# Recognizing a Bacteroidales Sigma-24 Subunit

A phenylalanine flanked by aliphatic side chains marks the helical binding site on this target, an ECF-subfamily RNA polymerase sigma-24 subunit from unclassified Bacteroidales. The starting minibinder has 67 residues, forming two helices, a leading loop and an acidic tail.

Target: MESTTTIAIPSLDEIYQKYHSVLCFFAYKFTRSYQEAEDIVHSVFEKIIDKKPDIQNEGALKSYLFSSVHNACLNTISKAGVRKKYTDYTTIHESGIDNSSYLIERVEAEILWEVFSKVDALPSECKKVFRMSYIEDMSNQEIADKLGISVNTVKSQKARAKQLLKDSLKELFVLAMAIIKYYN

Starting design: EDLSFKEFPKLLKKVEKQKDAAIEKFKKKASDMSPEEKQKALIAIAVFVIFSVIYRGFLGDDDDDDD

This is the structural model for those sequences.
């Protein structure tokens, strides 16, 4: 047994940087408010500092964080009087299945967050063209006109972005399947 | 604040819609499975749908529009 636990909990800055954004995204799925999501995640991290839970590995820490955020989200929904509608919807979609809603939403949040991170990590030029095409729904000609480049360059940059994302998605799929095995 | 999920509302809506539809179909067919088996199957279905939507949405061949 390692007596030195300096890595797991004392590296709170690394934990915060790694999980803050995905936890905010996960919370947002329930609160539908960016401000409430951030407040909830902040409160969860404050409790970790205060309680200093005995967590032996990063997988357990991640589960603790998501569970804590989920519980805080449910309390907020209950206080806001939205519980009736949320409960009815959940009951219809989860007939005969306990707690599957939590796990499904967590897995979705983790996968989508990794995808968004891979888009954000794209090289600057192809990232710009990719976002203009996907987010702004701009045609290749419109992108070319706006950026002052040829249509062929736009097509080339889109192809580069797509190939990089395909490679990243293969890695994410393998990771997601490993998470499913590891979780049970 | 770098909450890039705000930039992808179309993808998020499509993932939620197709995920919920697939989960509902599975629940109708799997009423006699154990809760643990159902949970694992539901997670696998969600993963498959999410990657399918992402692949088609981000990476699909849409070059035939402008050629």
């Amino acid at each position: 047994m390692e007596s030195t636990t300096t890595i797991a909990i004392p590296s709170l800055d690394e934990i915060y940087q790694k999980y803050h954004s995905v936890l905010c995204f996960f919370a947002y799925k329930f609160t539908r408010s960016y401000q409430e999501a951030e407040d909830i995640v902040h409160s969860v991290f404050e409790k970790i500092i205060d309680k200093k839970p005995d967590i032996q590995n990063e997988g357990a820490l991640k589960s603790y964080l998501f569970s804590s955020v989920h519980n805080a989200c449910l309390n907020t929904i209950s206080k806001a009087g939205v519980r009736k509608k949320y409960t009815d919807y959940t009951t219809i979609h989860e007939s005969g299945i306990d707690n599957s809603s939590y796990l499904i939403e967590r897995v979705e949040a983790e996968i989508l967050w990794e995808v968004f991170s891979k888009v954000d990590a794209l090289p600057s030029e192809c990232k710009k063209v990719f976002r203009m095409s996907y987010i702004e729904d701009m045609s290749n000609q419109e992108i070319a006109d706006k950026l002052g480049i040829s249509v062929n360059t736009v097509k080339s940059q889109k192809a580069r972005a797509k190939q990089l994302l395909k490679d990243s998605l293969k890695e994410l799929f393998v990771l997601a399947m490993a998470i499913i095995k590891y979780y049970n | 604040e770098d909450l890039s999920f705000k930039e992808f509302p179309k993808l998020l809506k499509k993932v939620e819609k197709q995920k919920d539809a697939a989960i509902e179909k599975f629940k109708k067919k799997a009423s006699d499975m154990s809760p643990e088996e159902k949970q694992k199957a539901l997670i696998a279905i969600a993963v498959f749908v999410i990657f399918s939507v992402i692949y088609r949405g981000f990476l699909g061949d849409d070059d035939d529009d402008d050629d």

All structures and binding outcomes here are computed, not measured. Each mutant is made from and compared with the working design, the best so far. Changed residues belong to the binder, and the partners they touch belong to the target.

## 1. F5P+F51E

Phe5, in the leading loop, lies against Phe25, Tyr28, Tyr34 and Phe116. Phe51, in helix 2, meets Ile111, Leu169, Leu172 and Phe173. Predicted affinity decreases sharply. Proline keeps only Phe25 and Tyr28, and glutamate only Phe173. Lost aromatic surface and a charge among nonpolar groups may both contribute.

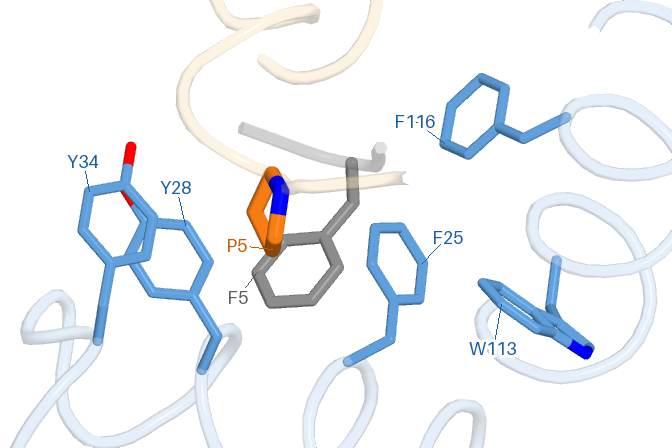
F5P near target Phe25, Tyr28, Tyr34 and Phe116, with the old side chain gray, the new orange and target residues blue. Only one of the repeated predictions is pictured each time, with dashes for its possible hydrogen bonds; the text follows the consensus of the predictions, so the two can differ.

## 2. L11I+E16K

In helix 1, Leu11 grazes Leu112, Phe116 and Tyr134, while Glu16 pairs with Lys29 but lies near acidic Glu108. Predicted affinity is essentially unchanged. Ile11 rests on Phe116, and Lys16 sits against the similarly charged Arg32. The lost salt bridge may be dispensable, or offset by better packing.

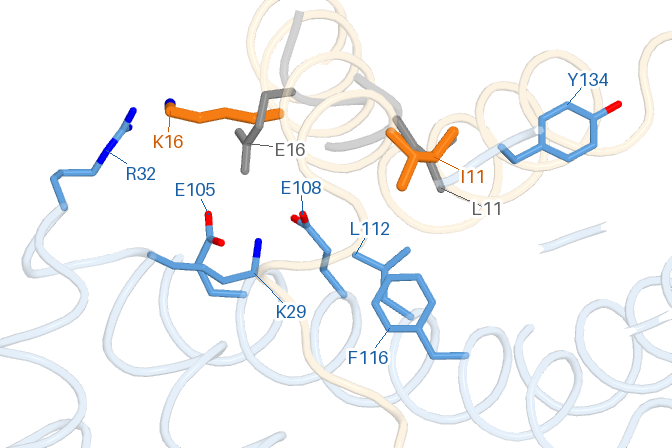
E16K and L11I near target Lys29, Arg32, Glu108 and Phe116.

## 3. K6S+K38I+L42A

Lys6 touches Tyr34, Lys38 has no lasting partner, and Leu42 brushes Ser100 and Ile104. The predicted effect is neutral. Ser6 and Ile38 make no stable contact, and Ala42 just reaches Ile104, suggesting that these positions are peripheral.

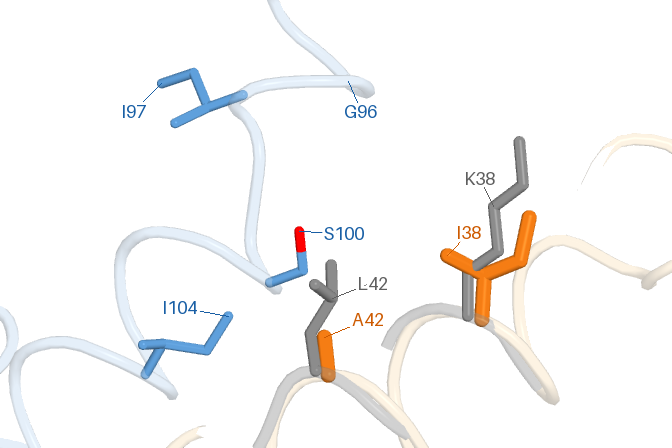
L42A and K38I with target Ser100 and Ile104.

## 4. E24K+D66E

Glu24 makes no regular contact, and Asp66, in the tail, hydrogen-bonds to Asn140. Predicted affinity holds level. Lys24 is also unengaged, and Glu66 only skims Lys155, so the hydrogen bond seems to contribute little.

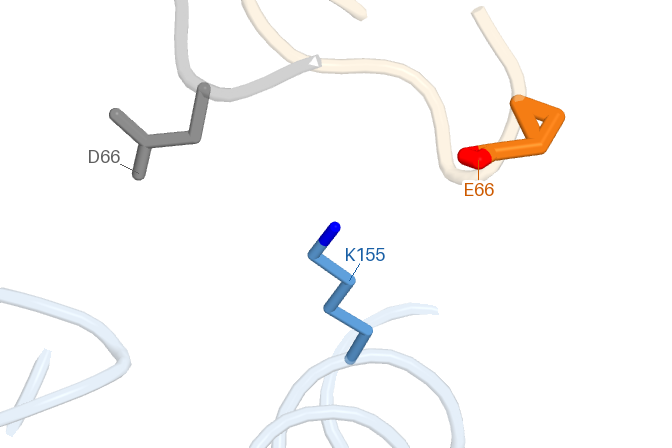
D66E near target Lys155, with the old binder overlaid on the new pose.

## 5. E7Q+E16L+K19R

Glu7 forms a salt bridge with Arg131, and Glu16 with Lys29. Lys19, in helix 1, pairs with Glu105 and Glu108 and touches Ile104. This mutant is predicted to impair binding. Arg19 keeps both acidic partners but leaves Ile104, Gln7 settles on Ile135, and Leu16 makes only glancing contact. Removing two salt bridges together is a plausible cause.

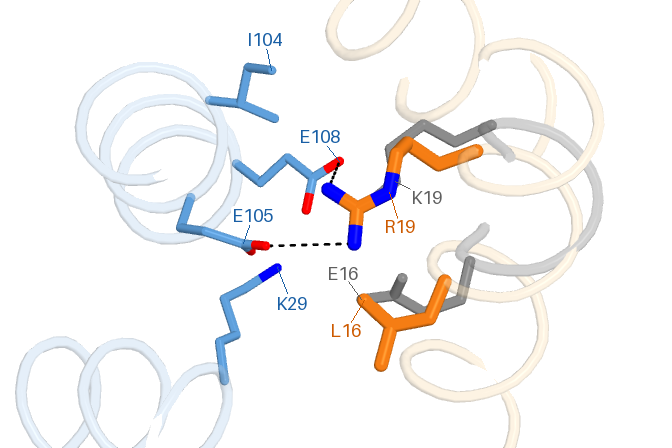
K19R and E16L with target Lys29, Ile104, Glu105 and Glu108.

## 6. F5Q+D62N

Phe5 occupies its cluster of four target rings, and Asp62 pairs with Lys162. The predicted effect is negative. The binder shifts, Gln5 retains only Tyr34, and Asn62 finds no partner. A polar amide probably substitutes poorly for the ring, though the lost charge may also matter.

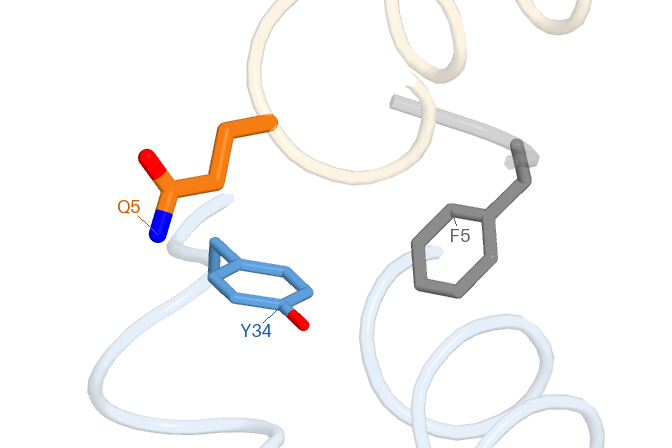
F5Q beside target Tyr34, with the old binder overlaid on the new pose.

## 7. Q39K+Y55D+L59E

Along helix 2, Gln39 touches Leu103, Tyr55 touches Lys166, and Leu59 nestles among Lys162, Leu165, Lys166 and Leu169. The changes are predicted to impair binding severely, and no reliable arrangement of the complex emerges. Acids beside lysines might look attractive, but the original residues probably use the lysines' hydrocarbon stems as a nonpolar surface.

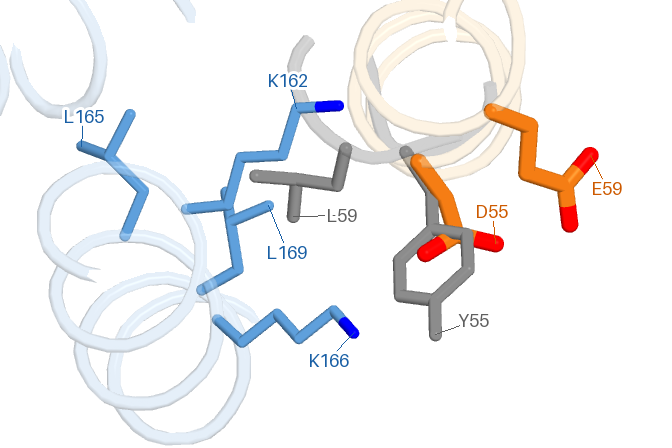
L59E and Y55D overlaid on the earlier pose, near target Lys162, Leu165, Lys166 and Leu169.

## 8. K19R+I54V

Lys19 bridges Glu105 and Glu108, while Ile54, in helix 2, contacts Leu112, Val115 and Leu169. Predicted affinity increases, and this mutant becomes the working design. Arg19 preserves both bridges, and Val54 gives up Leu112, which binder Ile50 now reaches. The smaller side chain may let the helix settle better, or arginine may suit the paired acids. Neither change is isolated, and K19R also appears in the unfavorable mutant 5.

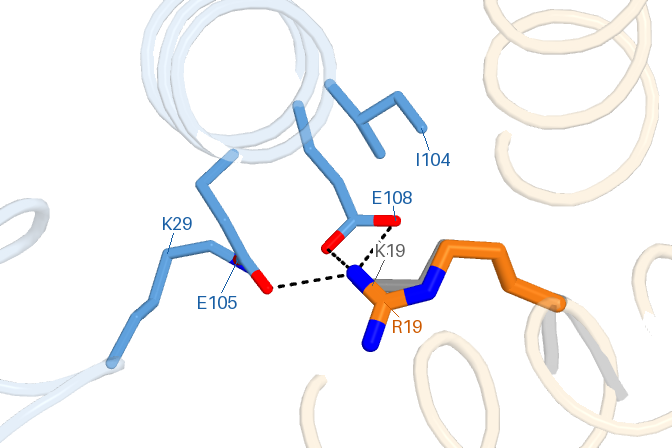
K19R with target Lys29, Ile104, Glu105 and Glu108.

## 9. P9R+L59V+D61H

Pro9 and Asp61 lack consistent partners, whereas Leu59 now touches Lys162, Lys166 and Leu169. Predicted affinity decreases. Arg9 reaches Tyr28 and His61 stays free, but Val59 holds only Lys166, and binder Phe5 loses Cys24 and Phe116. Valine may be too short, or replacing proline may disturb the start of helix 1.

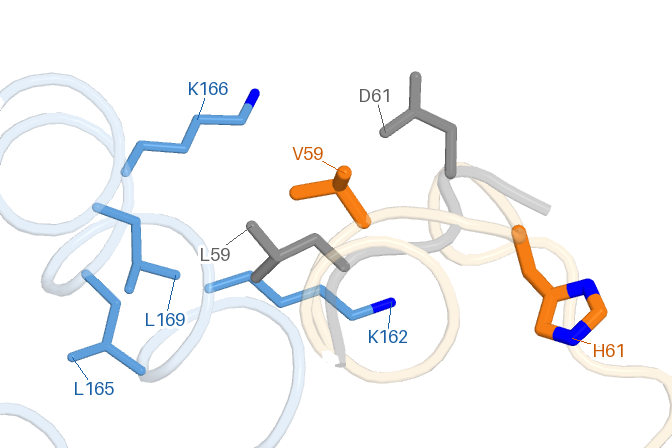
L59V and D61H with target Lys162, Leu165, Lys166 and Leu169.

## 10. I50W+F58H

In helix 2, Ile50 meets Glu108, Ile111 and Leu112, and Phe58 fills a pocket of Val115, Val119, Phe130 and Tyr134. The predicted effect is strongly negative. Trp50 keeps the same partners, while His58 merely grazes Tyr134 and Lys162. The smaller, polar ring probably fills the pocket poorly, although crowding by tryptophan cannot be excluded.

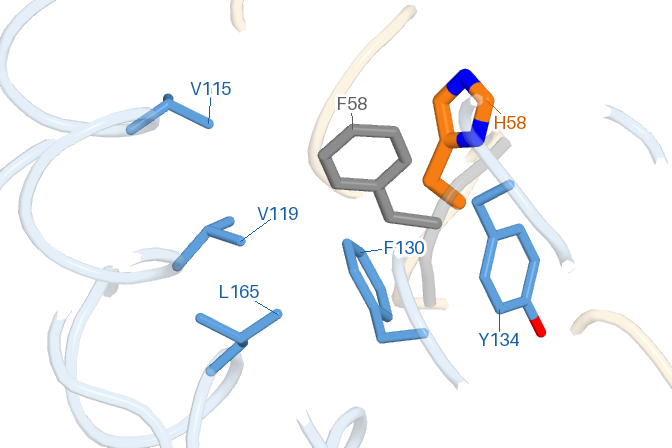
F58H with target Val115, Val119, Phe130 and Tyr134.

## 11. K10R+L12I+F51L

Lys10 pairs with Asp137, Leu12 touches Phe25, Tyr28 and Lys29, and Phe51 contacts Ile111, Leu172 and Phe173. Predicted affinity stays about the same. Arg10 hydrogen-bonds to the backbone of Tyr134 and Ile135, Ile12 meets Phe25 and Phe116, and Leu51 keeps Leu172. Position 51 may need hydrophobic character more than a ring.

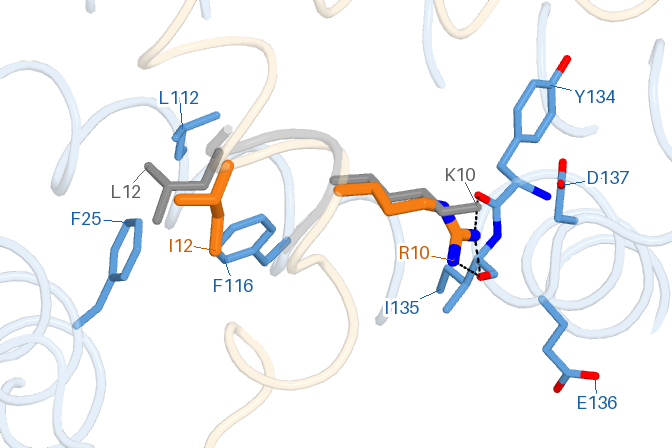
L12I and K10R with target Phe25, Phe116, Tyr134, Ile135 and Asp137.

## 12. F51H+F58N+L59K

These three helix 2 residues cover the surface running from Ile111 and Phe173 to Phe130 and Lys162. Predicted affinity decreases steeply. In a shifted pose, His51 keeps only Phe173, Asn58 brushes Ser133, and Lys59 is disengaged. Polar groups seem unable to replace this nonpolar packing, and Lys59 may also be repelled by the target's lysines.

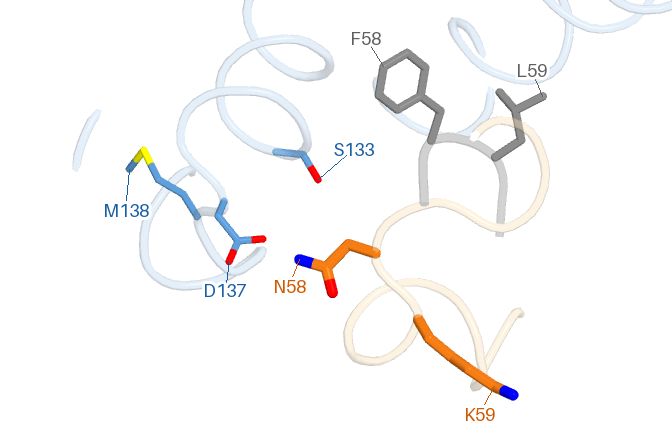
F58N and L59K near target Ser133, Asp137 and Met138, with the old binder overlaid on the new pose.

## 13. F8L+F51Q+L59V

Phe8, in the leading loop, contacts Phe116, Val119, Tyr134 and Ile135. Phe51 sits by Leu172 and Phe173, and Leu59 by Lys162 and Lys166. The combination is predicted to impair binding. Leu8 moves toward Phe25 and Trp113 while keeping Phe116, Gln51 retains only Phe173, and Val59 loses hold. Any of these packing losses could be responsible.

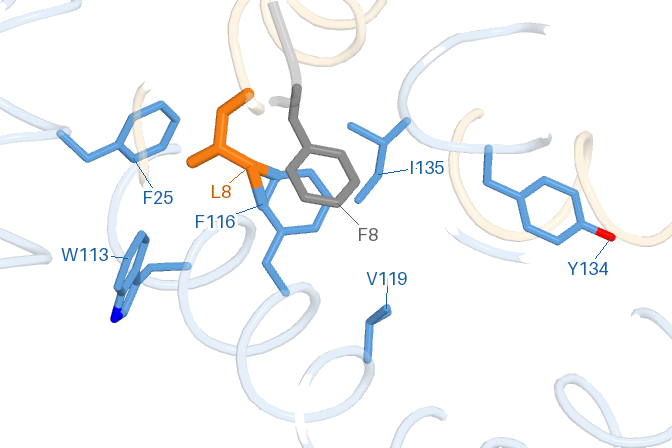
F8L with target Phe25, Trp113, Phe116, Tyr134 and Ile135.

## 14. K6S+L11F

Lys6 leans on Tyr34, and Leu11 lightly touches Leu112, Phe116 and Tyr134. The predicted effect is negative. Ser6 is free, and Phe11 presses against Leu112 and Phe116, while binder Ile50 loses Leu112 and binder Phe51 loses Ile111. Since K6S is tolerated in mutant 3, the bulky ring is the likelier cause, perhaps by displacing helix 2.

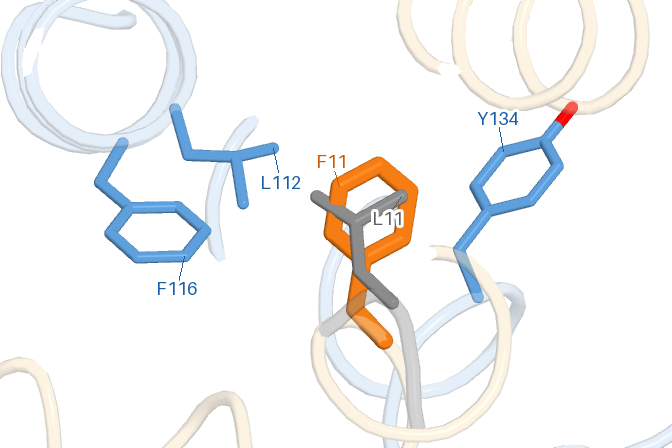
L11F with target Leu112, Phe116 and Tyr134.

## 15. F5W+E16D+K40M

Phe5 touches Cys24 and its four aromatic partners, Glu16 pairs with Lys29 and Arg32, and Lys40 touches Asn184. Predicted affinity decreases. Trp5 adds Ser21 and Ala37 but loses Phe116, Asp16 keeps both bridges, and Met40 meets Ile180 and Tyr183. Losing Phe116 may matter, but the contacts offer no clear explanation.

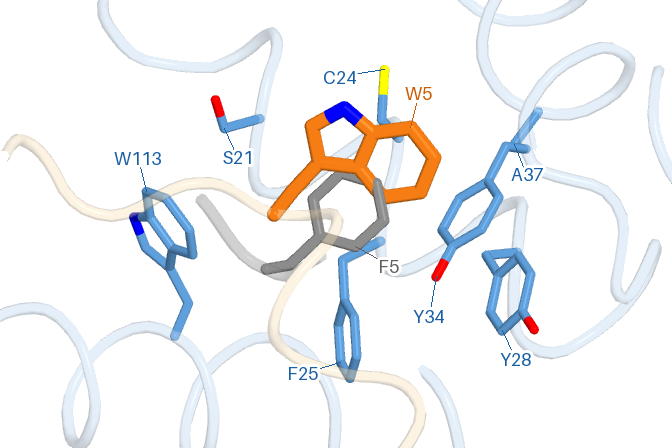
F5W with target Ser21, Cys24, Phe25, Tyr28, Tyr34 and Ala37.

## 16. F8Y+Q39L+A44L

Phe8 lies against Phe116, Val119, Tyr134 and Ile135. In helix 2, Gln39 touches Leu103, and Ala44 has no steady partner. This mutant is predicted to improve binding and becomes the working design. Tyr8 keeps its partners except Val119, Leu39 contacts Ser100 and Leu103, and Leu44 reaches Met177 and Ile180. Wider nonpolar coverage is a likely reason, though no single change can be credited.

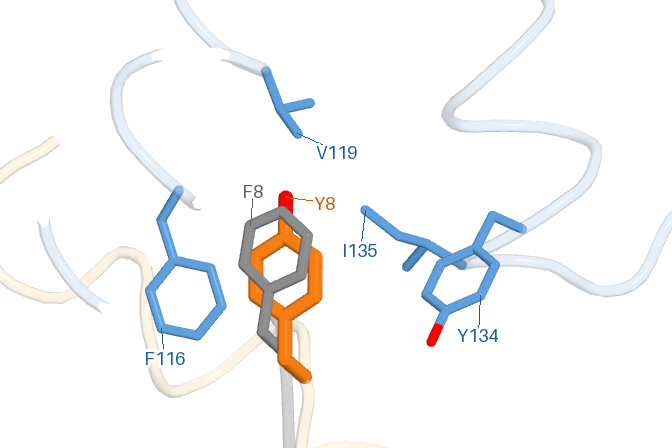
F8Y with target Phe116, Val119, Tyr134 and Ile135.

## 17. Y8L+F51Q

Tyr8 rests on Phe116, Tyr134 and Ile135, and Phe51 on Ile111, Leu172 and Phe173. The predicted effect is large and negative. The pose shifts, Leu8 again trades Tyr134 and Ile135 for Phe25 and Trp113, and Gln51 holds only Phe173. As in mutant 13, two separate anchors appear to loosen together.

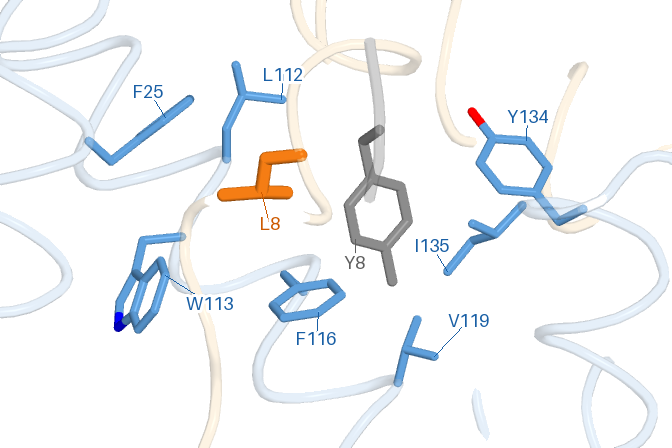
Y8L with target Phe25, Trp113, Phe116, Tyr134 and Ile135.

## What the target favors

The best design is mutant 16, carrying F8Y+K19R+Q39L+A44L+I54V. Its interface is modelled with confidence, and its predicted affinity is far above that of the starting design.

Final design: EDLSFKEYPKLLKKVEKQRDAAIEKFKKKASDMSPEEKLKALILIAVFVIFSVVYRGFLGDDDDDDD

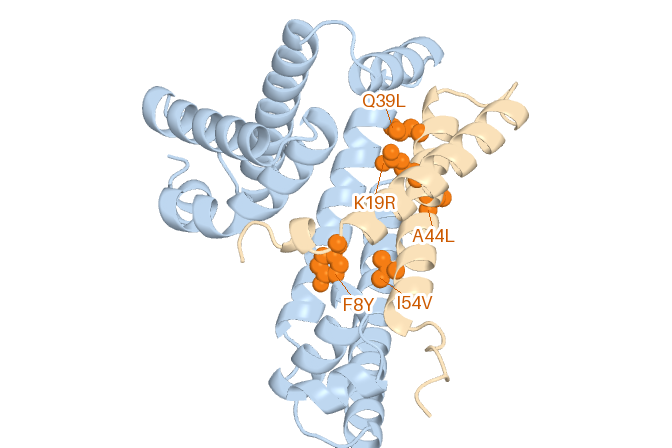
The final complex, with the target pale blue, the binder pale orange and side chains that differ from the start as orange spheres.

The predictions favor a long nonpolar face on binder helix 2: leucines at 39 and 44, a hydrophobic residue at 51, valine at 54, phenylalanine at 58 and leucine at 59. In the leading loop, they favor phenylalanine at 5 and an aromatic ring at 8, both touching target Phe116. At the margins, the best design pairs binder Arg19 with target Glu105 and Glu108, and binder Glu7 with target Arg131. Binder positions 24, 38 and 66 appear permissive.

The predictions disfavor polar or charged side chains at binder positions 51, 58 and 59, shortening at 59, and large rings at 11 or 50. Because changes are always combined, these preferences remain inferences, firmest where several mutants agree.